Swapping residues in a minibinder for a pyridoxamine 5'-phosphate oxidase domain protein

The target was a pyridoxamine 5'-phosphate oxidase N-terminal domain-containing protein from Microbacteriaceae.

Target sequence: MNPELTADDLELLNRPLHAMLTVRPHPSRWPAPRPVWFEVADGGRLQMFSVVGTPRLARLREDPRASVIVAAPVGEPEHWVSIEGRIDHHEEGARELMLRLIDRYYGADLEANRAAIRALHRSEVVRLVLHPERVQRYRI

Starting binder: MSVREVALEIVKEFLDDDDYDSPFEIFNRMLDYVKDYFPPGEDRKEAIEIVYEEYIKFLDKNYRR

Here is the predicted structure of the unmutated complex.
């Protein structure tokens, strides 16, 4: 089934929250969720960026299955969206995406994040696109 | 130890660790350690610059097309 994101899902997903991304681990390692920056793309996909040559990219090339969960912060009514799907890689648009996400996530405090922003600007990146195959959701 | 010596020890400790999904994770861990070690001020600024420069050398060597 090719699940669609609902308007309720998009209310949450369009906020600058972290997606807790899990990719299939190497057999000798634990599945390890990691916070990543993301945005919703056309067609209900999610897109992220990664530095080239990373262990995560190597894992995704061997097994593209991944999941993310995005949840409203503690103190707000409970709301989460969990997405399972496959991630593919794109060179086109990767740097533009990184620049948008730097602004979205660090834009409120550029000075405090200056060193991290400088390091990101020096990175070569790829664009990762998650194609949803199953969506689960909850909103109190 | 001098600011430079501390910063270089931080770099060595964290860049020898291979338990990460992205080099940017390692850079952020090094920044957190610098901020824990040095209070705000000129020493912290110097340490951050040293860590940044060493990180960029590492990135250019290992994570470019």

All structures and outcomes here were predicted by computer, and none was tested in the laboratory.

1. The first candidate carried Ile48Val in the binder's third helix, where isoleucine only grazed the target's Ala115. Against the starting design, which served as the reference, the swap was predicted to be neutral and was not kept. Valine made the same glancing contact, so the missing carbon probably contributed little.

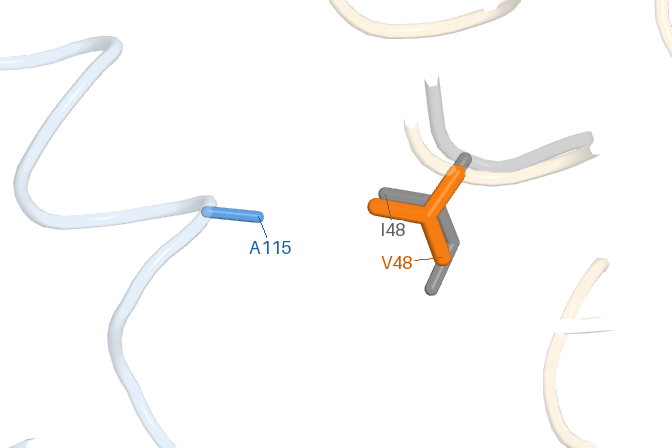
Ile48Val beside the target's Ala115, with the old side chain in gray, the new one in orange and target residues in blue. Each close-up shows one of several predicted models, with close polar atoms joined by dashes; the discussion ignores those that don't recur across predictions.

2. Asp19Phe and Leu31Tyr came together. The binder's loop residue Asp19 had formed a salt bridge with the target's Arg29, while Leu31, in the second helix, lay against the target's Ala115. The pair was expected to hurt badly and was dropped. No reliable binding pose emerged. Losing the charge pair or crowding the alanine with a larger ring could each have been responsible.

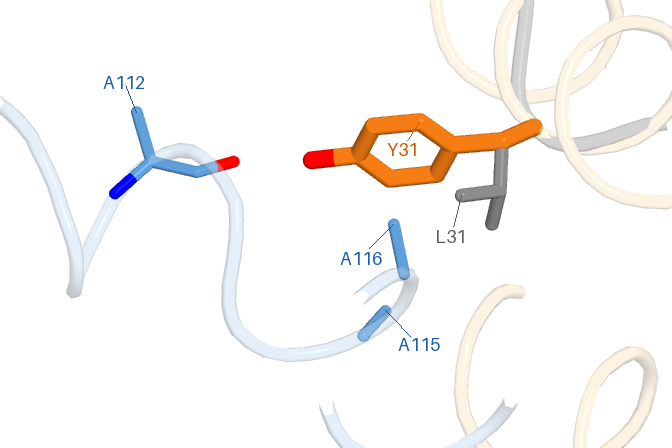
Leu31Tyr overlaid on the earlier design's pose, near the target's Ala112, Ala115 and Ala116.

3. Lys45Gln changed a residue in the binder's third helix that had no consistent contact with the target. The swap was predicted to be strongly deleterious, and the reference stayed. The binder's placement became uncertain, a result the contacts did not explain.

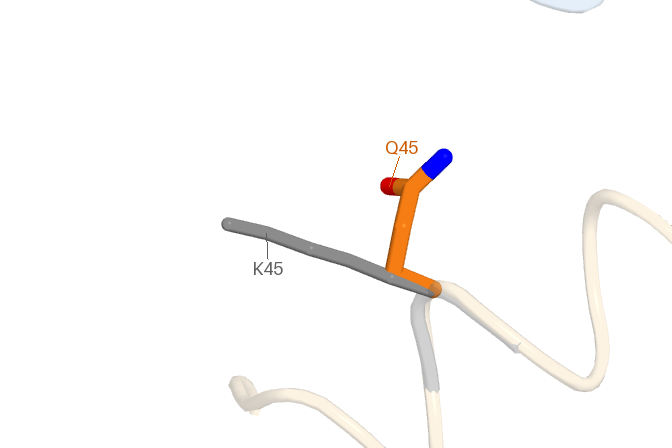
Lys45Gln overlaid on the earlier design's pose, with no target residue close enough to show.

4. This candidate combined Asn28Met and Arg65Lys. Asn28, in the binder's second helix, had brushed the target's Ala116. The terminal Arg65 had touched the target's Val52 and Glu124, formed a salt bridge with Glu91, and made hydrogen bonds involving the backbone at Glu124 and Val125. Together the swaps were predicted to be harmful, and neither was kept. The complex could not be modelled with confidence. Lysine has arginine's charge but fewer hydrogen-bond donors, so it may have failed to sustain that network, although methionine could also have contributed.

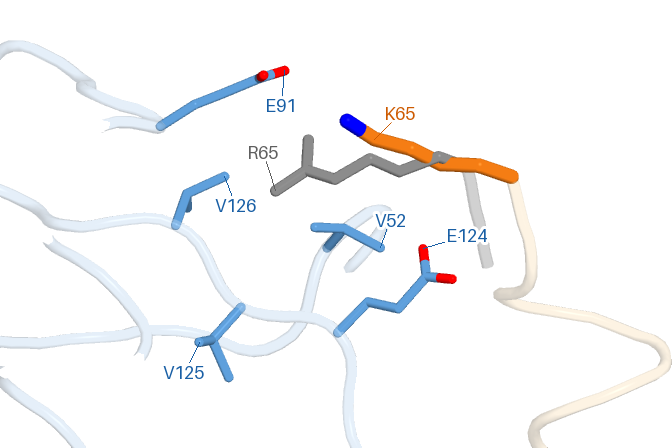
Arg65Lys overlaid on the earlier design's pose, near the target's Val52, Glu91, Glu124, Val125 and Val126.

5. Lys35Pro replaced a residue of the binder's second helix that just reached the target's Ala112. It was expected to hurt and was set aside. No dependable pose was found, perhaps because proline, which lacks a backbone amide hydrogen, distorted the helix.

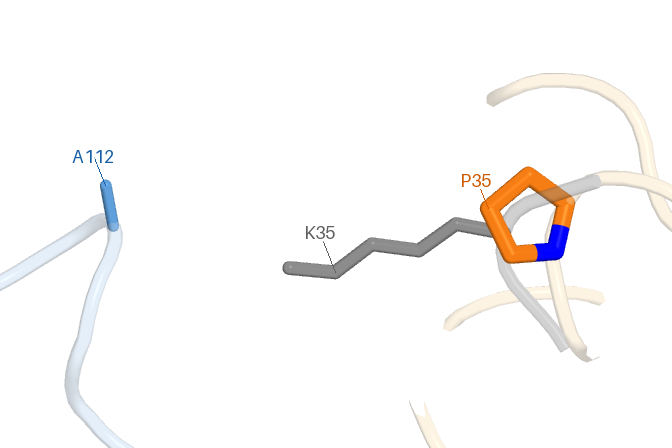
Lys35Pro overlaid on the earlier design's pose, beside the target's Ala112.

6. Asp60Glu lengthened an acid in the binder's third helix that had paired with the target's Arg122. The change was predicted to be deleterious and went no further. Although the charge was preserved, the binding arrangement became unclear. The longer, more flexible side chain may have positioned its carboxylate less well.

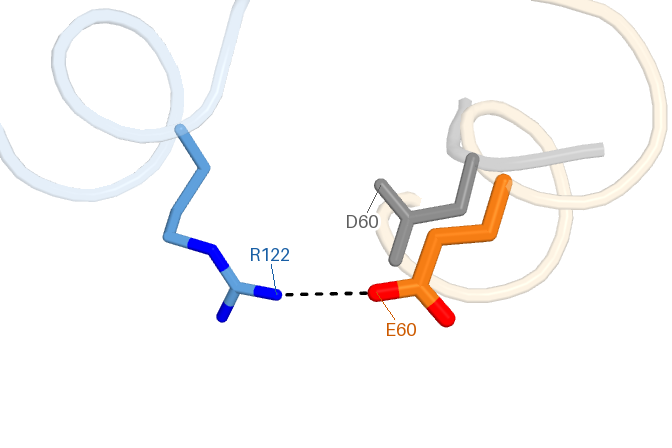
Asp60Glu beside the target's Arg122.

7. Ser22Tyr altered the loop just before the binder's second helix, where serine lightly touched the target's Val51 and Thr54. This candidate was expected to hurt severely and was discarded. It had no trustworthy pose, suggesting that the space could not accommodate a large aromatic ring.

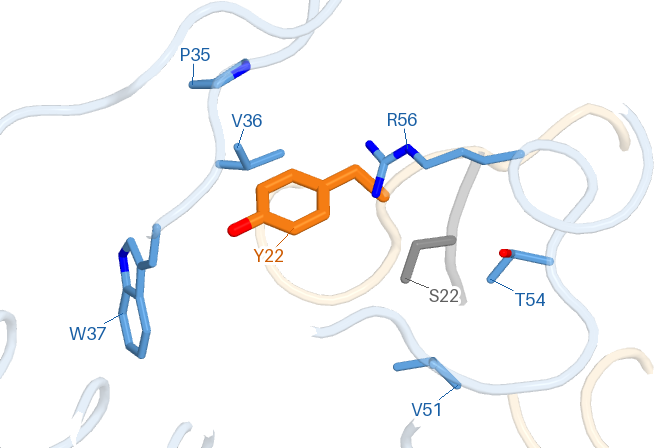
Ser22Tyr among the target's Pro35, Val36, Trp37, Val51, Thr54 and Arg56.

8. Next came Pro23Gly, at the start of the binder's second helix, where the proline ring rested on the target's Val51. The swap was predicted to be very harmful, leaving the reference unchanged. The binder no longer settled into a clear position. Glycine probably gave up both a hydrophobic contact and the rigidity that held this stretch in shape.

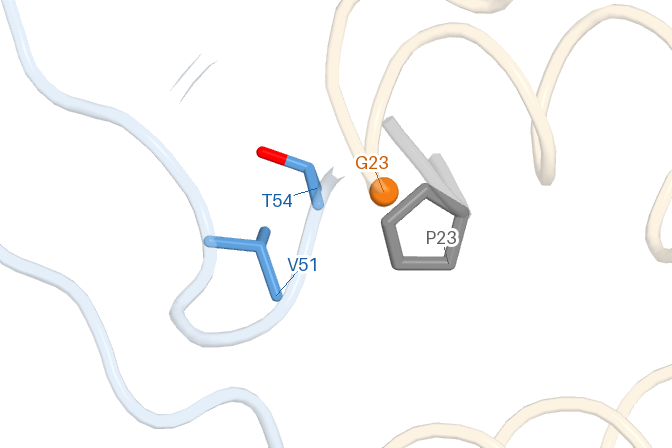
Pro23Gly near the target's Val51 and Thr54.

9. Tyr63Arg changed the binder's tail, where the tyrosine lay across the target's Val51, Gly53 and Thr54. The prediction was strongly deleterious, and the swap was not retained. No convincing pose remained. A flexible, charged chain was probably a poor substitute for a flat ring on this uncharged patch.

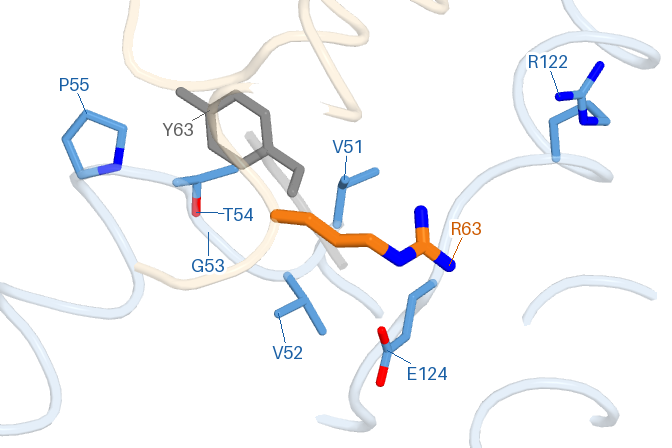
Tyr63Arg near the target's Val51, Val52, Gly53, Thr54, Pro55, Arg122 and Glu124.

10. Tyr63Phe changed the same tyrosine, removing the hydroxyl from the ring that covered the target's Val51, Gly53 and Thr54. It was predicted to be highly beneficial, and this candidate became the reference. Phenylalanine kept all three contacts, suggesting that the patch suited the ring but had little use for a polar tip. Elsewhere, the binder's Asp21 exchanged its salt bridge with the target's Arg34 for one with Arg59 and gained a hydrogen bond to the backbone of the target's Arg56. The binder's Phe24 lost contact with the target's Ala119, as did its Leu59 with the target's Arg122.

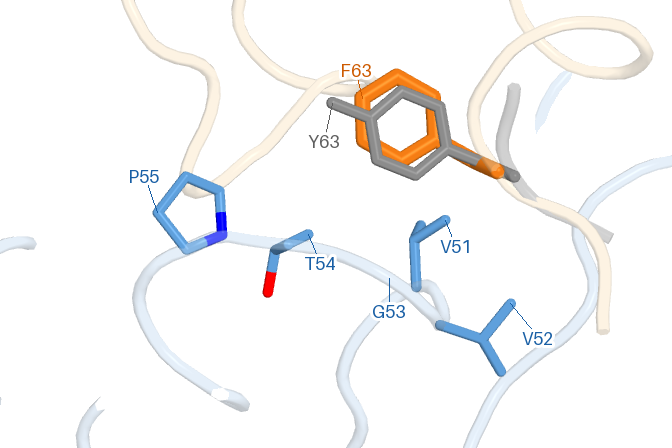
Tyr63Phe against the target's Val51, Val52, Gly53, Thr54 and Pro55.

11. Lys45Gln was tried on the new reference, where the binder's lysine still had no regular partner on the target. Once more it was expected to hurt greatly and was left out. The pose was again unreliable, with no lost side-chain contact to account for it.

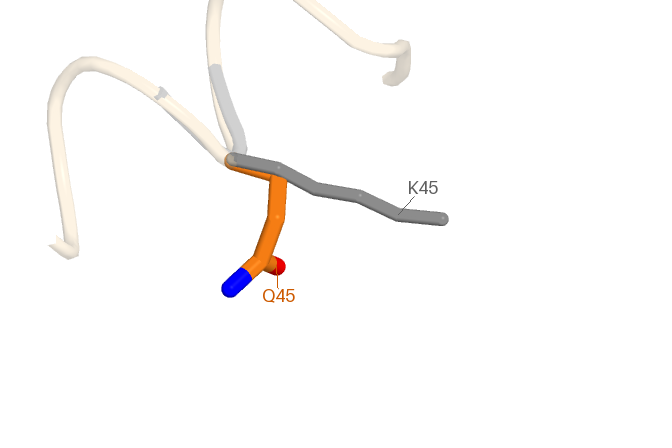
Lys45Gln overlaid on the earlier design's pose, with no target residue within drawing range.

12. Ser22Asp and Glu25Asp changed the binder's loop and the adjoining second helix. Neither old residue consistently touched the target in the reference. The pair was predicted to be helpful, and both swaps were carried into a new reference. Asp22 now lay against the target's Val51, while Asp25 made no lasting contact. The binder's Phe24 regained the target's Ala119, and its Asp21 returned to the target's Arg34, giving up the bonds to Arg56 and Arg59. Aspartate often stabilizes the start of a helix and may have done so at position 22, but neither swap was tested alone.

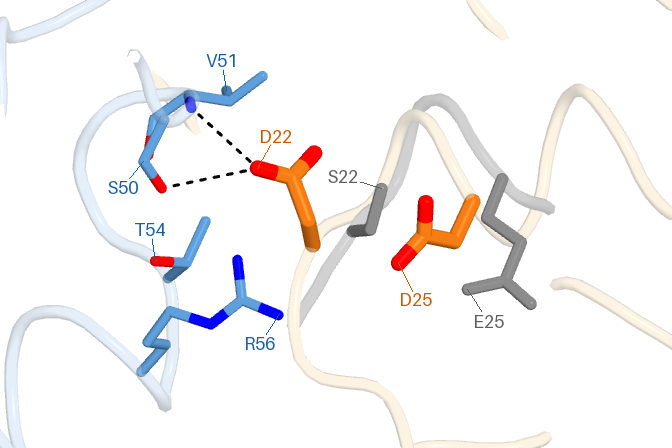
Ser22Asp and Glu25Asp, with the target's Ser50, Val51, Thr54 and Arg56.

13. Asn28Ala was paired with Leu59Lys. The binder's Asn28 had skimmed the target's Tyr106 and Ala116, and Leu59, in the third helix, had rested on the target's Ser123. This combination was predicted to be very harmful and was not adopted. Ala28 lost touch with the target, while Lys59 lay against the target's Arg122 and hydrogen-bonded to its backbone. The binder's Asp21 and Lys35 also gained hydrogen bonds, but its Phe63 left the target's Val51 and its Arg64 lost the target's Glu124. The new bonds may not have compensated for a loosened tail.

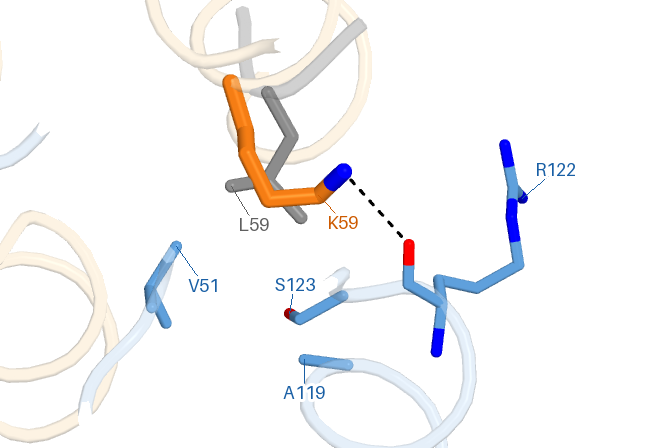
Leu59Lys near the target's Val51, Ala119, Arg122 and Ser123.

14. Another candidate joined Asn28Ala to Lys45Gln, changing the binder residue that grazed the target's Tyr106 and Ala116 and a lysine with no stable target contact. The two were expected to hurt, so the reference stood. Neither new residue engaged the target steadily. The predicted penalty was smaller than for Lys45Gln alone on earlier references, for reasons the contacts left open.

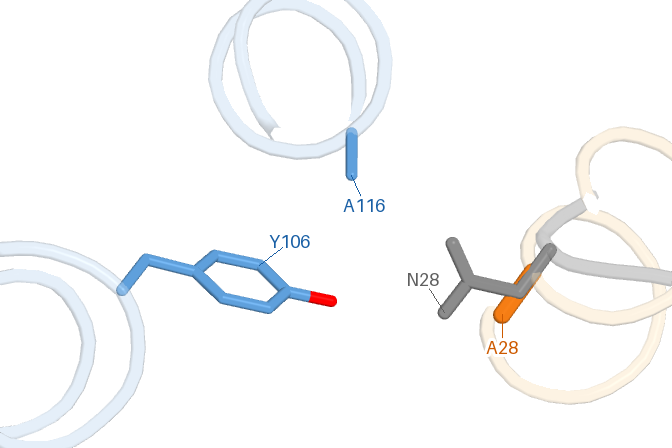
Asn28Ala near the target's Tyr106 and Ala116.

15. Asn28Ala was then combined with Arg44His. Unlike Asn28, with its light touch on the target's Tyr106 and Ala116, Arg44 in the binder's third helix had no persistent partner across the interface. The candidate was predicted to be deleterious and was passed over. Neither replacement held a target contact, though the binder's Asp21 gained a backbone hydrogen bond with the target's Arg56. The asparagine's slight contacts may have mattered, but Asn28Ala was never tried by itself.

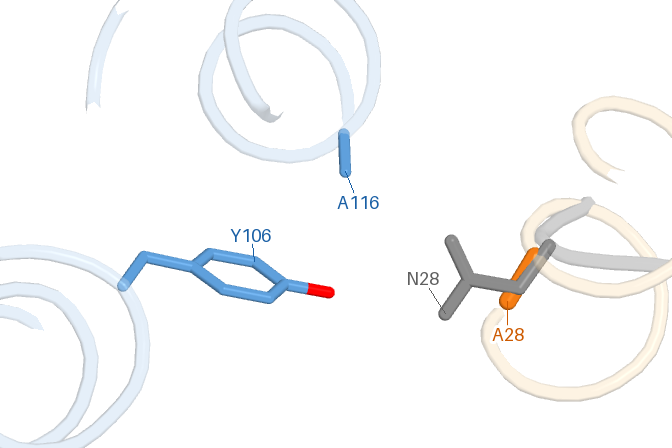
Asn28Ala with the target's Tyr106 and Ala116 alongside.

16. Ile26Ser changed a residue of the binder's second helix that did not regularly meet the target. It was expected to hurt considerably and was rejected. Serine made no steady contact either, yet the binder's Arg64 lost the target's Glu124 and its Arg65 lost the hydrogen bond to the target's Val125. Isoleucine may have supported the binder's own fold, indirectly positioning the tail.

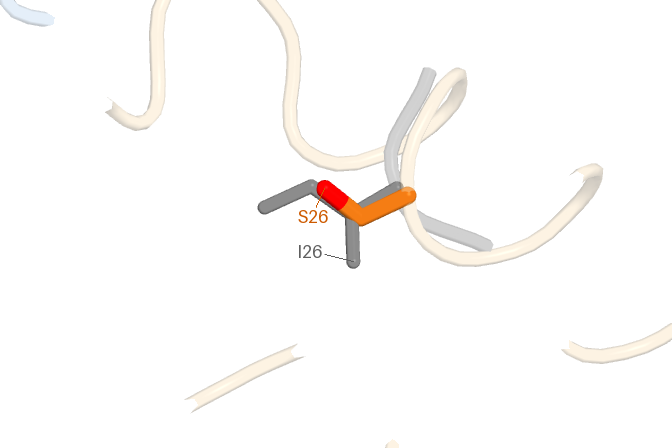
Ile26Ser, with no target residue near enough to appear.

17. Phe27Met and Tyr55Gln replaced two aromatic residues of the binder. Phe27, in the second helix, had covered the target's Ala115, Ala116 and Ala119, and Tyr55, in the third, had also touched Ala119. The double swap was predicted to be severely deleterious and was not kept. No well-defined pose survived. Small alanines probably needed broad rings to cover them, though the two losses could not be separated.

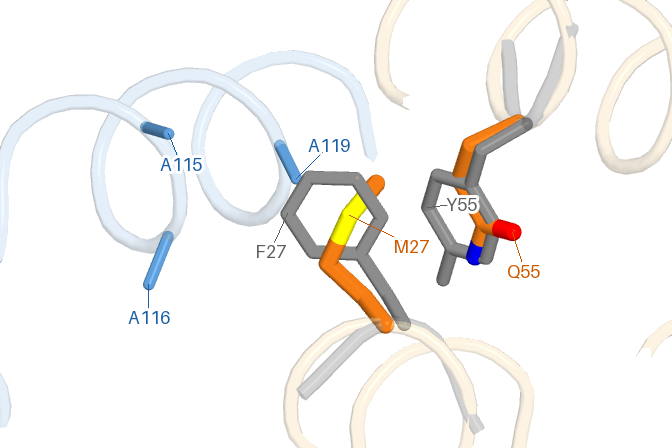
Phe27Met and Tyr55Gln overlaid on the earlier design's pose, near the target's Ala115, Ala116 and Ala119.

The best design overall was candidate 12, carrying Ser22Asp, Glu25Asp and Tyr63Phe. It was predicted to be far better than the starting binder, and its interface was modelled with confidence.

Final binder: MSVREVALEIVKEFLDDDDYDDPFDIFNRMLDYVKDYFPPGEDRKEAIEIVYEEYIKFLDKNFRR

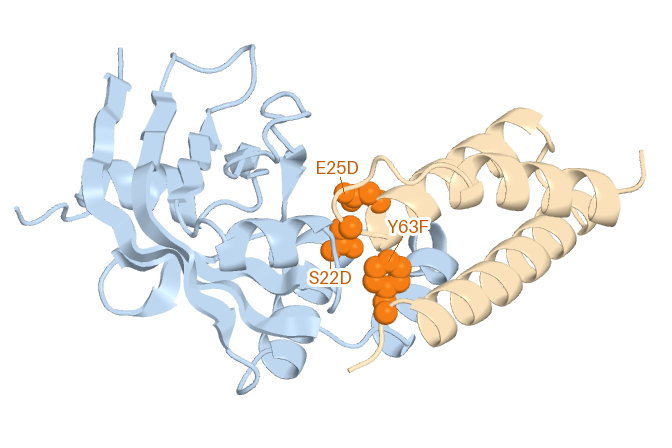
The final complex, with the target in pale blue, the binder in pale orange and the side chains that differ from the start as orange spheres.

The predictions favored hydrophobic cover on two parts of this target. The patch at Val51, Gly53 and Thr54 suited phenylalanine at binder position 63, supported by proline at 23 and a compact residue at 22. The target helix bearing Ala115, Ala116 and Ala119 was covered by the binder's Phe24, Phe27, Leu31, Tyr52 and Tyr55, although none of these was varied alone.

Around those patches, the favored design matched the target's charges. The binder's Asp19, Asp21, Glu49 and Asp60 paired with the target's Arg29, Arg34, Arg118 and Arg122, respectively, with aspartate preferred over glutamate at 60. The binder's Arg64 and Arg65 engaged the target's Glu124, and Arg65 also reached Glu91.

The predictions argued against a bulky ring at binder position 22, glycine at 23, proline at 35 and arginine at 63. They also favored keeping the binder's Ile26 and Lys45, even though neither steadily touched the target.